# Replacements in a nanobody against a DUF2187 domain-containing protein

The target was a DUF2187 domain-containing protein from Lactobacillaceae.

Target sequence: MPLKPNELAEQNSKFRIGDVLLAEPYGGLQHPITGQVERIYENSLLIEITDNQKDDQITVTEMNHRAVVPMDSVEIIKHGPKPKPADGDGNKK

Starting nanobody: QVQLVESGGALVQPGGSLRLSCAASGRTSPDRYDRWYRQAPGKEREWVAYISNSGSSTLYEDSVKGRFTISRDDARNTVYLQMNSLKPEDTAVYYCAAAQRLPGKFKTYWGQGTQVTVSS

Here is the predicted structure of the unmutated complex.
């Protein structure tokens, strides 16, 4: 079971900064893209596009490798770093 | 509606090779984005590899780049993970996942896992 519905409930958010996700195309994009979450808005995500099909390359370059995508149109591939682990204290250096 | 079955897991010696298969059946579609994950004892599941619906885009976790290759055979509805130069650190249950594209969203299916053990 990859993402259980309740794994995100503790954070009051489904997404994390650094999540790698697959997103539906919009604008001039023809195919889904892969991106990494940079910002989390109320109903959307700012992602850096990290992979795209070749026929979208010009469009991705014009978008400066950034996209704002709706939260309900993405699939999380890999979570970013966990927020503060119980005994790993990210407070040190 | 879509069932994924992994196979090919085995016990191998370090340096060996193994090919995993993930066969899809049911209401499948070629508009599908497929992945491999693995989970080692006492660790969280981690992403290993990804392949796009056309096969033109592939991505790999850094520790497997150059050793593992994901591929797909749409005629057989099967995704493969070729694993070369295996290390004890690659020991894990390997899972395939398929994100089948629907209008405006993805529907994800998971296999049951296949055990890979790399031990001298």
């Amino acid at each position: 079971m990859p993402l259980k519905p309740n794994e995100l409930a503790e954070q009051n958010s489904k997404f994390r900064i650094g999540d790698v996700l697959l997103a539906e195309p919009y604008g001039g994009l023809q195919h889904p893209i892969t991106g990494q979450v940079e910002r989390i808005y109320e109903n959307s995500l700012l992602i850096e596009i990290t992979d795209n099909q070749k026929d979208d390359q010009i469009t991705v370059t014009e978008m400066n490798h950034r996209a704002v995508v709706p939260m309900d149109s993405v699939e999380i591939i890999k979570h970013g770093p966990k927020p503060k682990p119980a005994d790993g204290d990210g407070n040190k250096k | 509606q879509v069932q994924l079955v992994e196979s090919g897991g085995a016990l191998v010696q370090p340096g060996g090779s193994l090919r995993l298969s993930c066969a899809a059946s049911g209401r499948t579609s070629p508009d599908r984005y497929d992945r491999w994950y693995r989970q080692a004892p006492g660790k969280e599941r981690e992403w290993v590899a990804y392949i796009s619906n056309s096969g033109s885009s592939t991505l790999y976790e850094d520790s497997v780049k150059g050793r593992f290759t994901i591929s797909r055979d749409d005629a057989r509805n099967t995704v493969y993970l070729q694993m070369n130069s295996l290390k004890p650190e690659d020991t894990a249950v390997y899972y395939c996942a398929a994100a089948q594209r629907l209008p405006g969203k993805f529907k994800t299916y998971w296999g049951q896992g296949t055990q890979v053990t790399v031990s001298s």

All structures and binding changes here came from a computational model assessing predicted interfaces, and none was measured.

## Trial 1: S56L, S57N, F106K

With S56L and S57N in CDR2 and F106K in CDR3, the nanobody was predicted to bind far worse, so the starting design remained the incumbent, the best so far. Its Phe106 had nestled against target Leu22, Ala23, Glu24, Pro32, Val74 and Glu75, while its Ser57 hydrogen-bonded to target Asp51. The variant could not be placed reliably. Lysine's charge may have suited that partly nonpolar patch poorly, despite the glutamates.

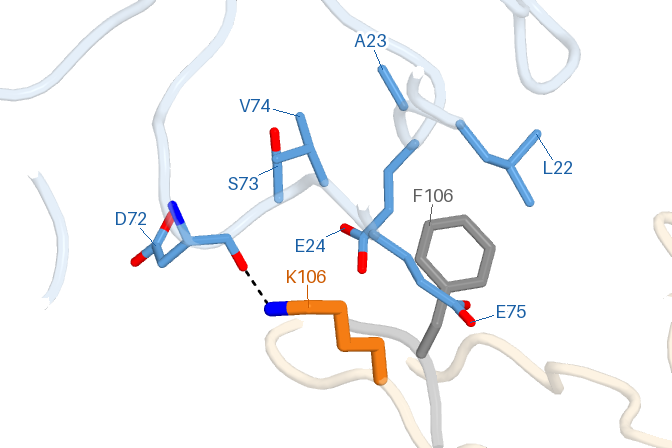
F106K, with the old side chain in gray, the new in orange, and target residues including Leu22, Glu24 and Glu75 in blue. These views use one predicted model apiece and draw its polar contacts as dashes; the discussion ignores those that don't recur across predictions.

## Trial 2: F106M, T108V

The CDR3 replacements F106M and T108V were expected to hurt and were dropped. No dependable binding position emerged. Flexible methionine may have fitted less firmly than the ring, and valine lacked the hydroxyl through which binder Thr108 had bonded to target Glu75.

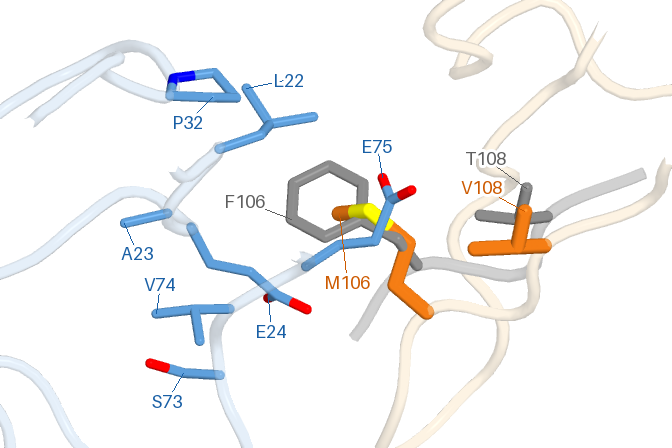
F106M and T108V beside target Leu22, Glu24, Pro32 and Glu75.

## Trial 3: Y33R, R101K

Pairing Y33R in CDR1 with R101K in CDR3 had a negative predicted effect, and the incumbent stayed. Its Tyr33 rested on target Leu22 and Pro32, and its Arg101 formed a salt bridge with target Glu24. The variant's placement was uncertain, but putting a charge against leucine and proline was a plausible cost.

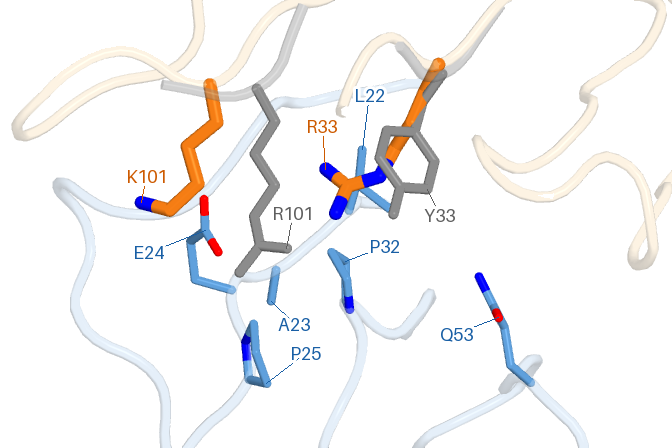
Y33R and R101K, overlaid on the earlier design's pose, near target Leu22, Glu24 and Pro32.

## Trial 4: S54G, G55S, A99I, R101Y

The variant with S54G and G55S in CDR2 and A99I and R101Y in CDR3 was predicted to bind better and became the incumbent. Binder Ile99 kept alanine's contact with target Glu75 and also reached Leu22. Binder Tyr101 gave up arginine's salt bridge but lay against target Pro25 as well as Glu24 and Pro32. The CDR2 pair made little contact before or after.

The nanobody also shifted, losing salt bridges to target Glu75 and Lys82 while its Asp31 and Tyr50 gained hydrogen bonds to target His31 and Thr34, respectively. Broader nonpolar contact may have outweighed the lost charge pairs, though no single replacement could be credited.

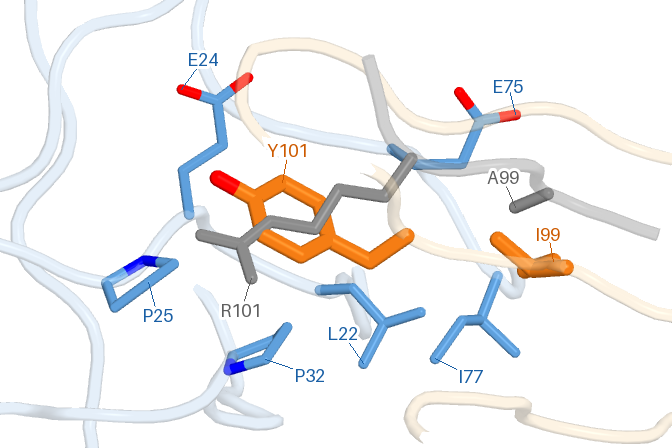
R101Y and A99I among target Leu22, Glu24, Pro25, Pro32 and Glu75.

## Trial 5: Y50L, Y101W

Y50L in CDR2 and Y101W in CDR3 were predicted to be harmful together and were not kept. Binder Trp101 touched the same target residues as tyrosine had. Binder Leu50, however, lost the hydrogen bond to target Thr34 and only grazed Ile77, making it the likelier cause.

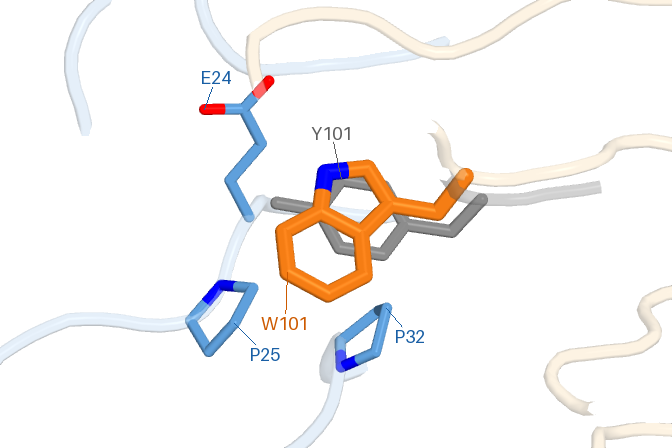
Y101W beside target Glu24, Pro25 and Pro32.

## Trial 6: D31N, N53R, Y101L, K105S

For D31N, N53R, Y101L and K105S, spread over all three CDRs, the predicted effect was strongly negative. The incumbent stood. Its Asp31 and Tyr101 both leaned on target Pro32, whereas its Asn53 and Lys105 only brushed the surface. Without a trustworthy model of the new complex, the contacts could not explain the loss.

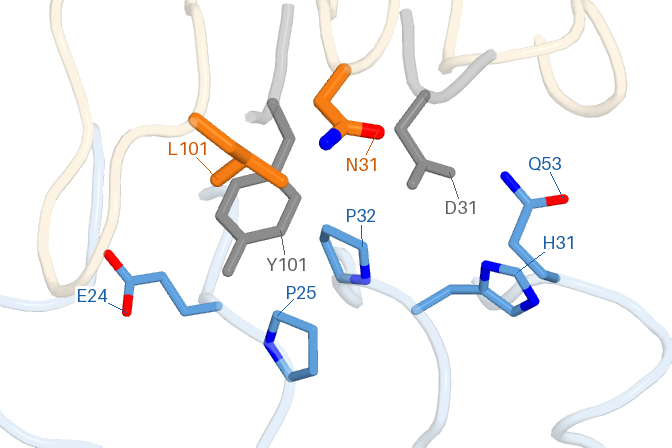
Y101L and D31N with target Glu24, Pro25, His31 and Pro32.

## Trial 7: N53G, F106L

N53G in CDR2 and F106L in CDR3 were expected to help, and both were carried forward. Binder Leu106 covered the same patch as phenylalanine and added a backbone hydrogen bond to target Glu24. Binder position 53 still made little contact, but the binder's Tyr33 gained a hydrogen bond to target Gln53. The smaller residues may have let the loops settle closer.

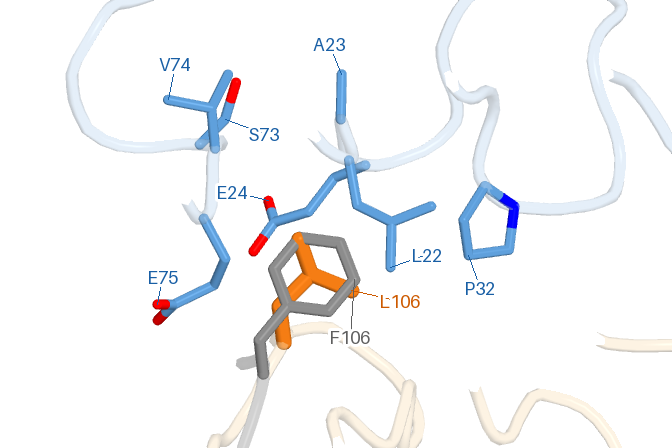
F106L amid target Leu22, Ala23, Glu24, Pro32, Val74 and Glu75.

## Trial 8: R35H, S57G, L59F, L106H

Combining R35H, S57G, L59F and L106H across the CDRs gave a design predicted to bind much worse, which was discarded. Binder His106 hydrogen-bonded to target Glu24 and Glu75 but left Leu22, Ala23, Pro32 and Val74, suggesting that polar bonds could not replace nonpolar packing. Target Asp51 also lost its hydrogen bonds from binder positions 55 and 57, although the new Phe59 lay against it. Binder His35 still touched target Ile77 but lacked arginine's bond to the Ile76 backbone.

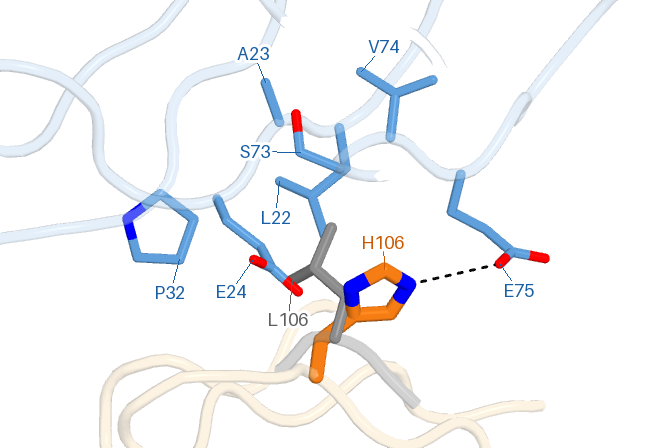
L106H with target Leu22, Glu24, Val74 and Glu75.

## Trial 9: Y33L, L59I, Y101F, T108D

The set Y33L, L59I, Y101F and T108D was predicted to be very harmful, leaving the incumbent in place. The model found no convincing arrangement. Binder Leu33 could not reproduce tyrosine's hydrogen bond to target Gln53, and binder Asp108 may have repelled target Glu75, threonine's former partner.

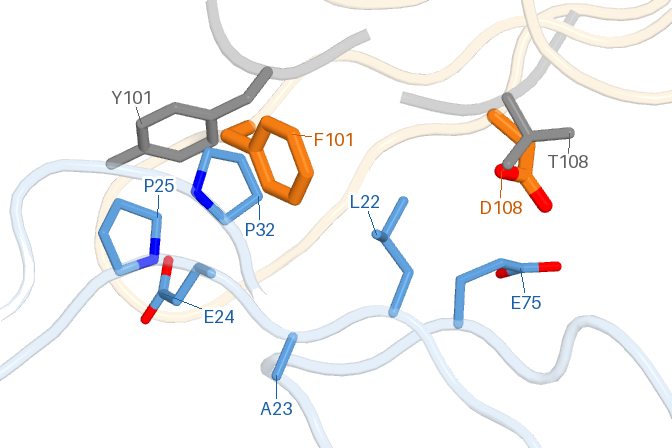
Y101F and T108D near target Glu24, Pro25, Pro32 and Glu75.

## Trial 10: D31N, T108S

The predicted effect of D31N in CDR1 with T108S in CDR3 was positive, making this the incumbent. Binder Ser108 preserved the hydrogen bond to target Glu75. Binder Asn31 only skimmed target His31 and Gln53, to which aspartate had bonded, so the contacts did not explain the gain. D31N had also appeared in trial 6, a reminder that a group's result need not apply to each member.

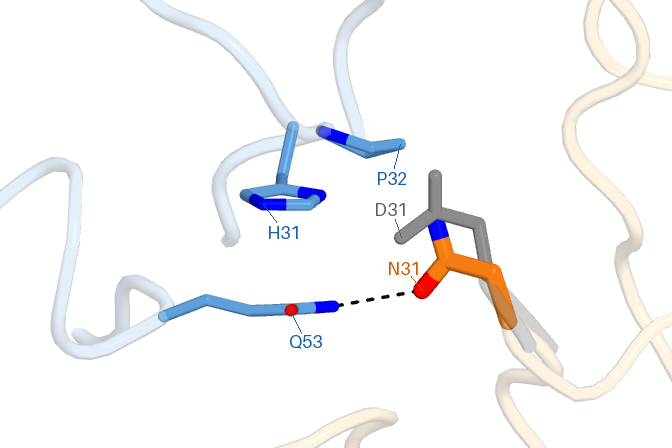
D31N, with the old binder overlaid on the new pose, beside target His31, Pro32 and Gln53.

## Trial 11: P30S, R32Y

In CDR1, P30S and R32Y were predicted to be harmless, leaving binding about the same, and the incumbent was retained. Neither position engaged the target steadily before or after. Binder Leu106 lost its backbone bond to target Glu24 and its contact with Pro32, without an evident net cost.

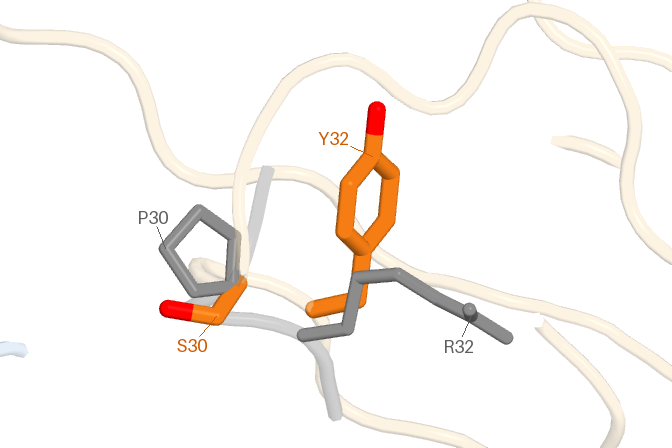
P30S and R32Y, with no target residue near enough to be drawn.

## Trial 12: L59W, L102R, P103G

L59W in CDR2, together with L102R and P103G in CDR3, was predicted to be helpful, and all three entered the incumbent. Binder Leu59 had hardly reached target Val20, whereas tryptophan lay against target Asp51. That larger surface may have contributed. Binder positions 102 and 103 still made no lasting contact, but could have altered the loop's shape.

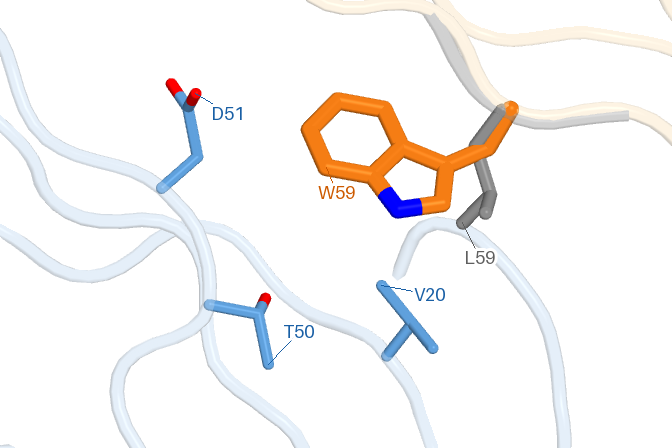
L59W near target Val20, Thr50 and Asp51.

## Trial 13: Y50K, S55E, L106W

Y50K, S55E and L106W were expected to hurt badly and were set aside. The variant had no reliable placement, and each replacement offered a possible reason. Lysine removed the tyrosine lying on target Thr34 and Ile77. Glutamate brought a like charge toward target Asp51, which binder Ser55 had hydrogen-bonded. Tryptophan may have been too bulky for leucine's site.

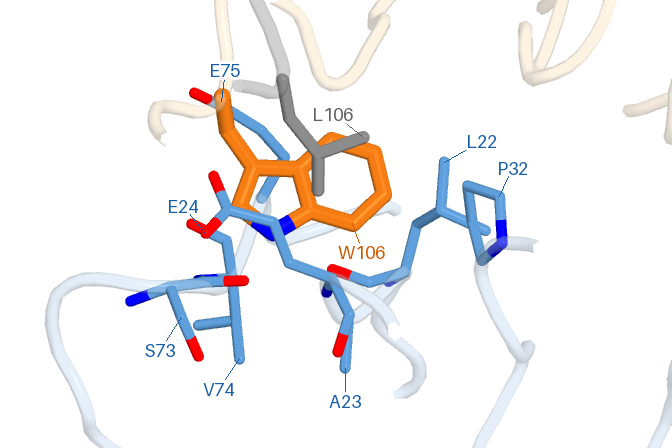
L106W, superimposed on the earlier design's pose, among target Leu22, Glu24, Pro32 and Val74.

## Trial 14: G53Y, G54D, S55Y, I99V

With G53Y, G54D and S55Y in CDR2 and I99V in CDR3, predicted binding was far worse, so the incumbent held. Binder Val99 kept isoleucine's partners, and binder Tyr53 reached target Gln53. However, binder positions 52 and 55 lost their hydrogen bonds to target Asp51. Replacing a run of small residues may have distorted the turn that presented those hydroxyls.

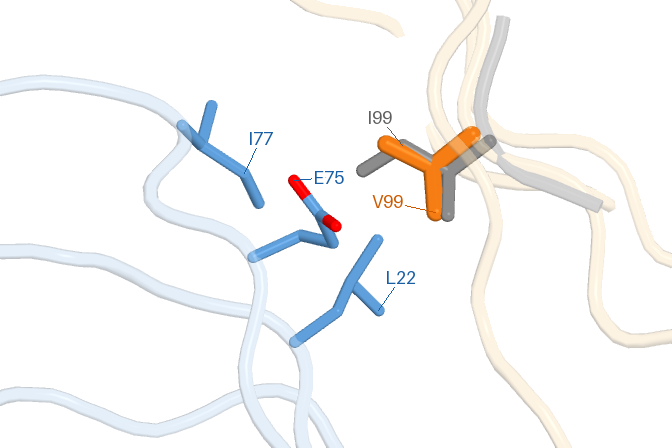
I99V beside target Leu22, Glu75 and Ile77.

## Trial 15: L106N, S108K

The CDR3 pair L106N and S108K had a negative predicted effect and was not adopted. Binder Lys108 exchanged serine's hydrogen bond for a salt bridge with target Glu75, but binder Asn106 retained only target Glu24 from leucine's patch. The new charge pair apparently could not repay the lost nonpolar contact.

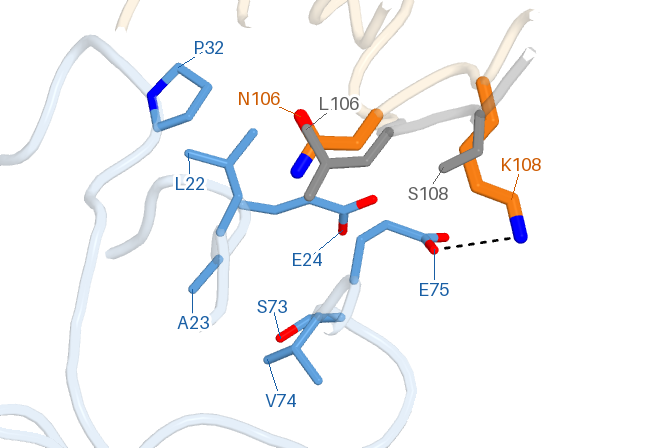
L106N and S108K with target Leu22, Glu24, Val74 and Glu75.

## Trial 16: S55T, S108T

After S55T and S108T, the nanobody was predicted to bind worse, so both serines stayed. Each replacement added only a methyl group. Binder Thr108 still bonded to target Glu75, but binder Thr55 lost the bond to target Asp51, perhaps because branching turned its hydroxyl away.

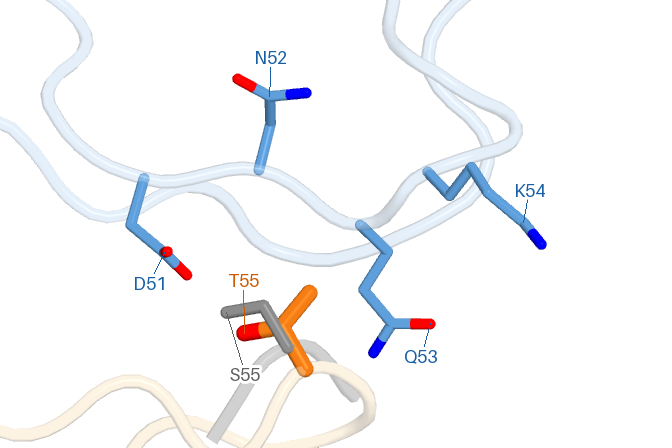
S55T near target Asp51, Asn52 and Gln53.

## Trial 17: S55G, W59L, Q100E

S55G and W59L in CDR2, with Q100E in CDR3, were expected to hurt, and the incumbent was unchanged. Restoring the starting residues at binder positions 55 and 59 removed a hydrogen bond and ring packing at target Asp51, a likely source of the loss. Binder position 100 had no stable contact in either form.

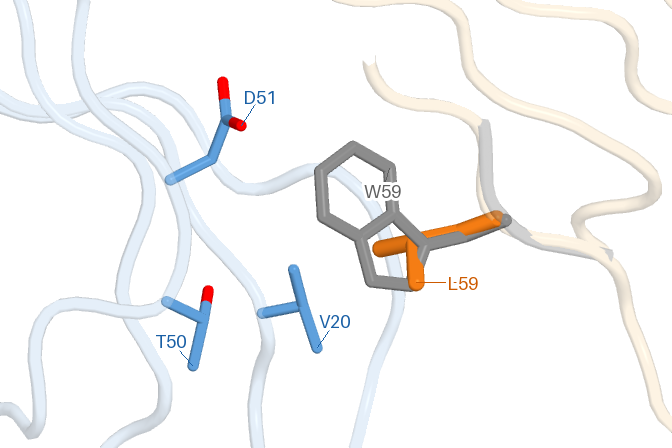
W59L beside target Val20, Thr50 and Asp51.

## The final design

The best design came from trial 12 and was predicted to bind far better than the start, with a confidently modelled interface. It carried D31N, N53G, S54G, G55S, L59W, A99I, R101Y, L102R, P103G, F106L and T108S.

Final nanobody: QVQLVESGGALVQPGGSLRLSCAASGRTSPNRYDRWYRQAPGKEREWVAYISGGSSSTWYEDSVKGRFTISRDDARNTVYLQMNSLKPEDTAVYYCAAIQYRGGKLKSYWGQGTQVTVSS

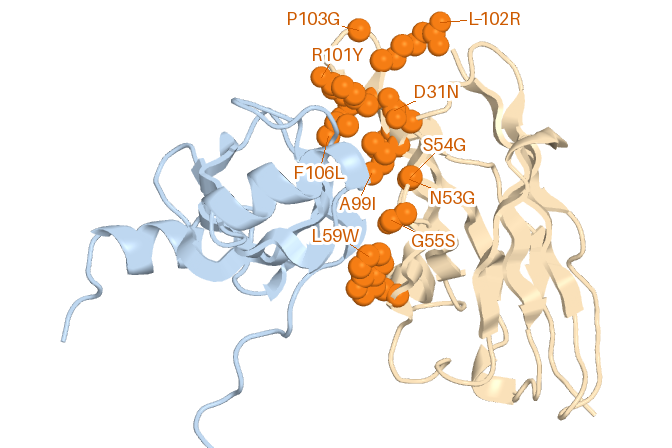
The whole final complex, with the target in pale blue, the binder in pale orange, and side chains that differ from the start as orange spheres.

## What the predictions favored

Because replacements always came in groups, these preferences were inferred. In CDR3, the predictions favored nonpolar coverage: binder Leu106 on the target patch around Leu22, Pro32 and Val74, binder Ile99 reaching target Leu22, and binder Tyr101 on target Pro25 and Pro32. A small hydroxyl side chain at binder position 108 suited target Glu75.

Around target Asp51, they favored hydrogen bonds from binder Ser52, Ser55 and Ser57, with glycines at 53 and 54 and tryptophan at 59. Binder Tyr33 and Tyr50 each combined ring packing with a hydrogen bond, while binder Arg35, Tyr37 and Trp47 held the target strand at Ile77 and Lys78.

The predictions disfavored designs with polar or oversized residues at binder position 106, bulk in the CDR2 turn, acids facing target Asp51 or Glu75, or loss of the binder's tyrosines at 33, 50 and 101. Despite the site's acidic residues, they favored close packing and well-placed hydroxyls over added positive charge at the interface.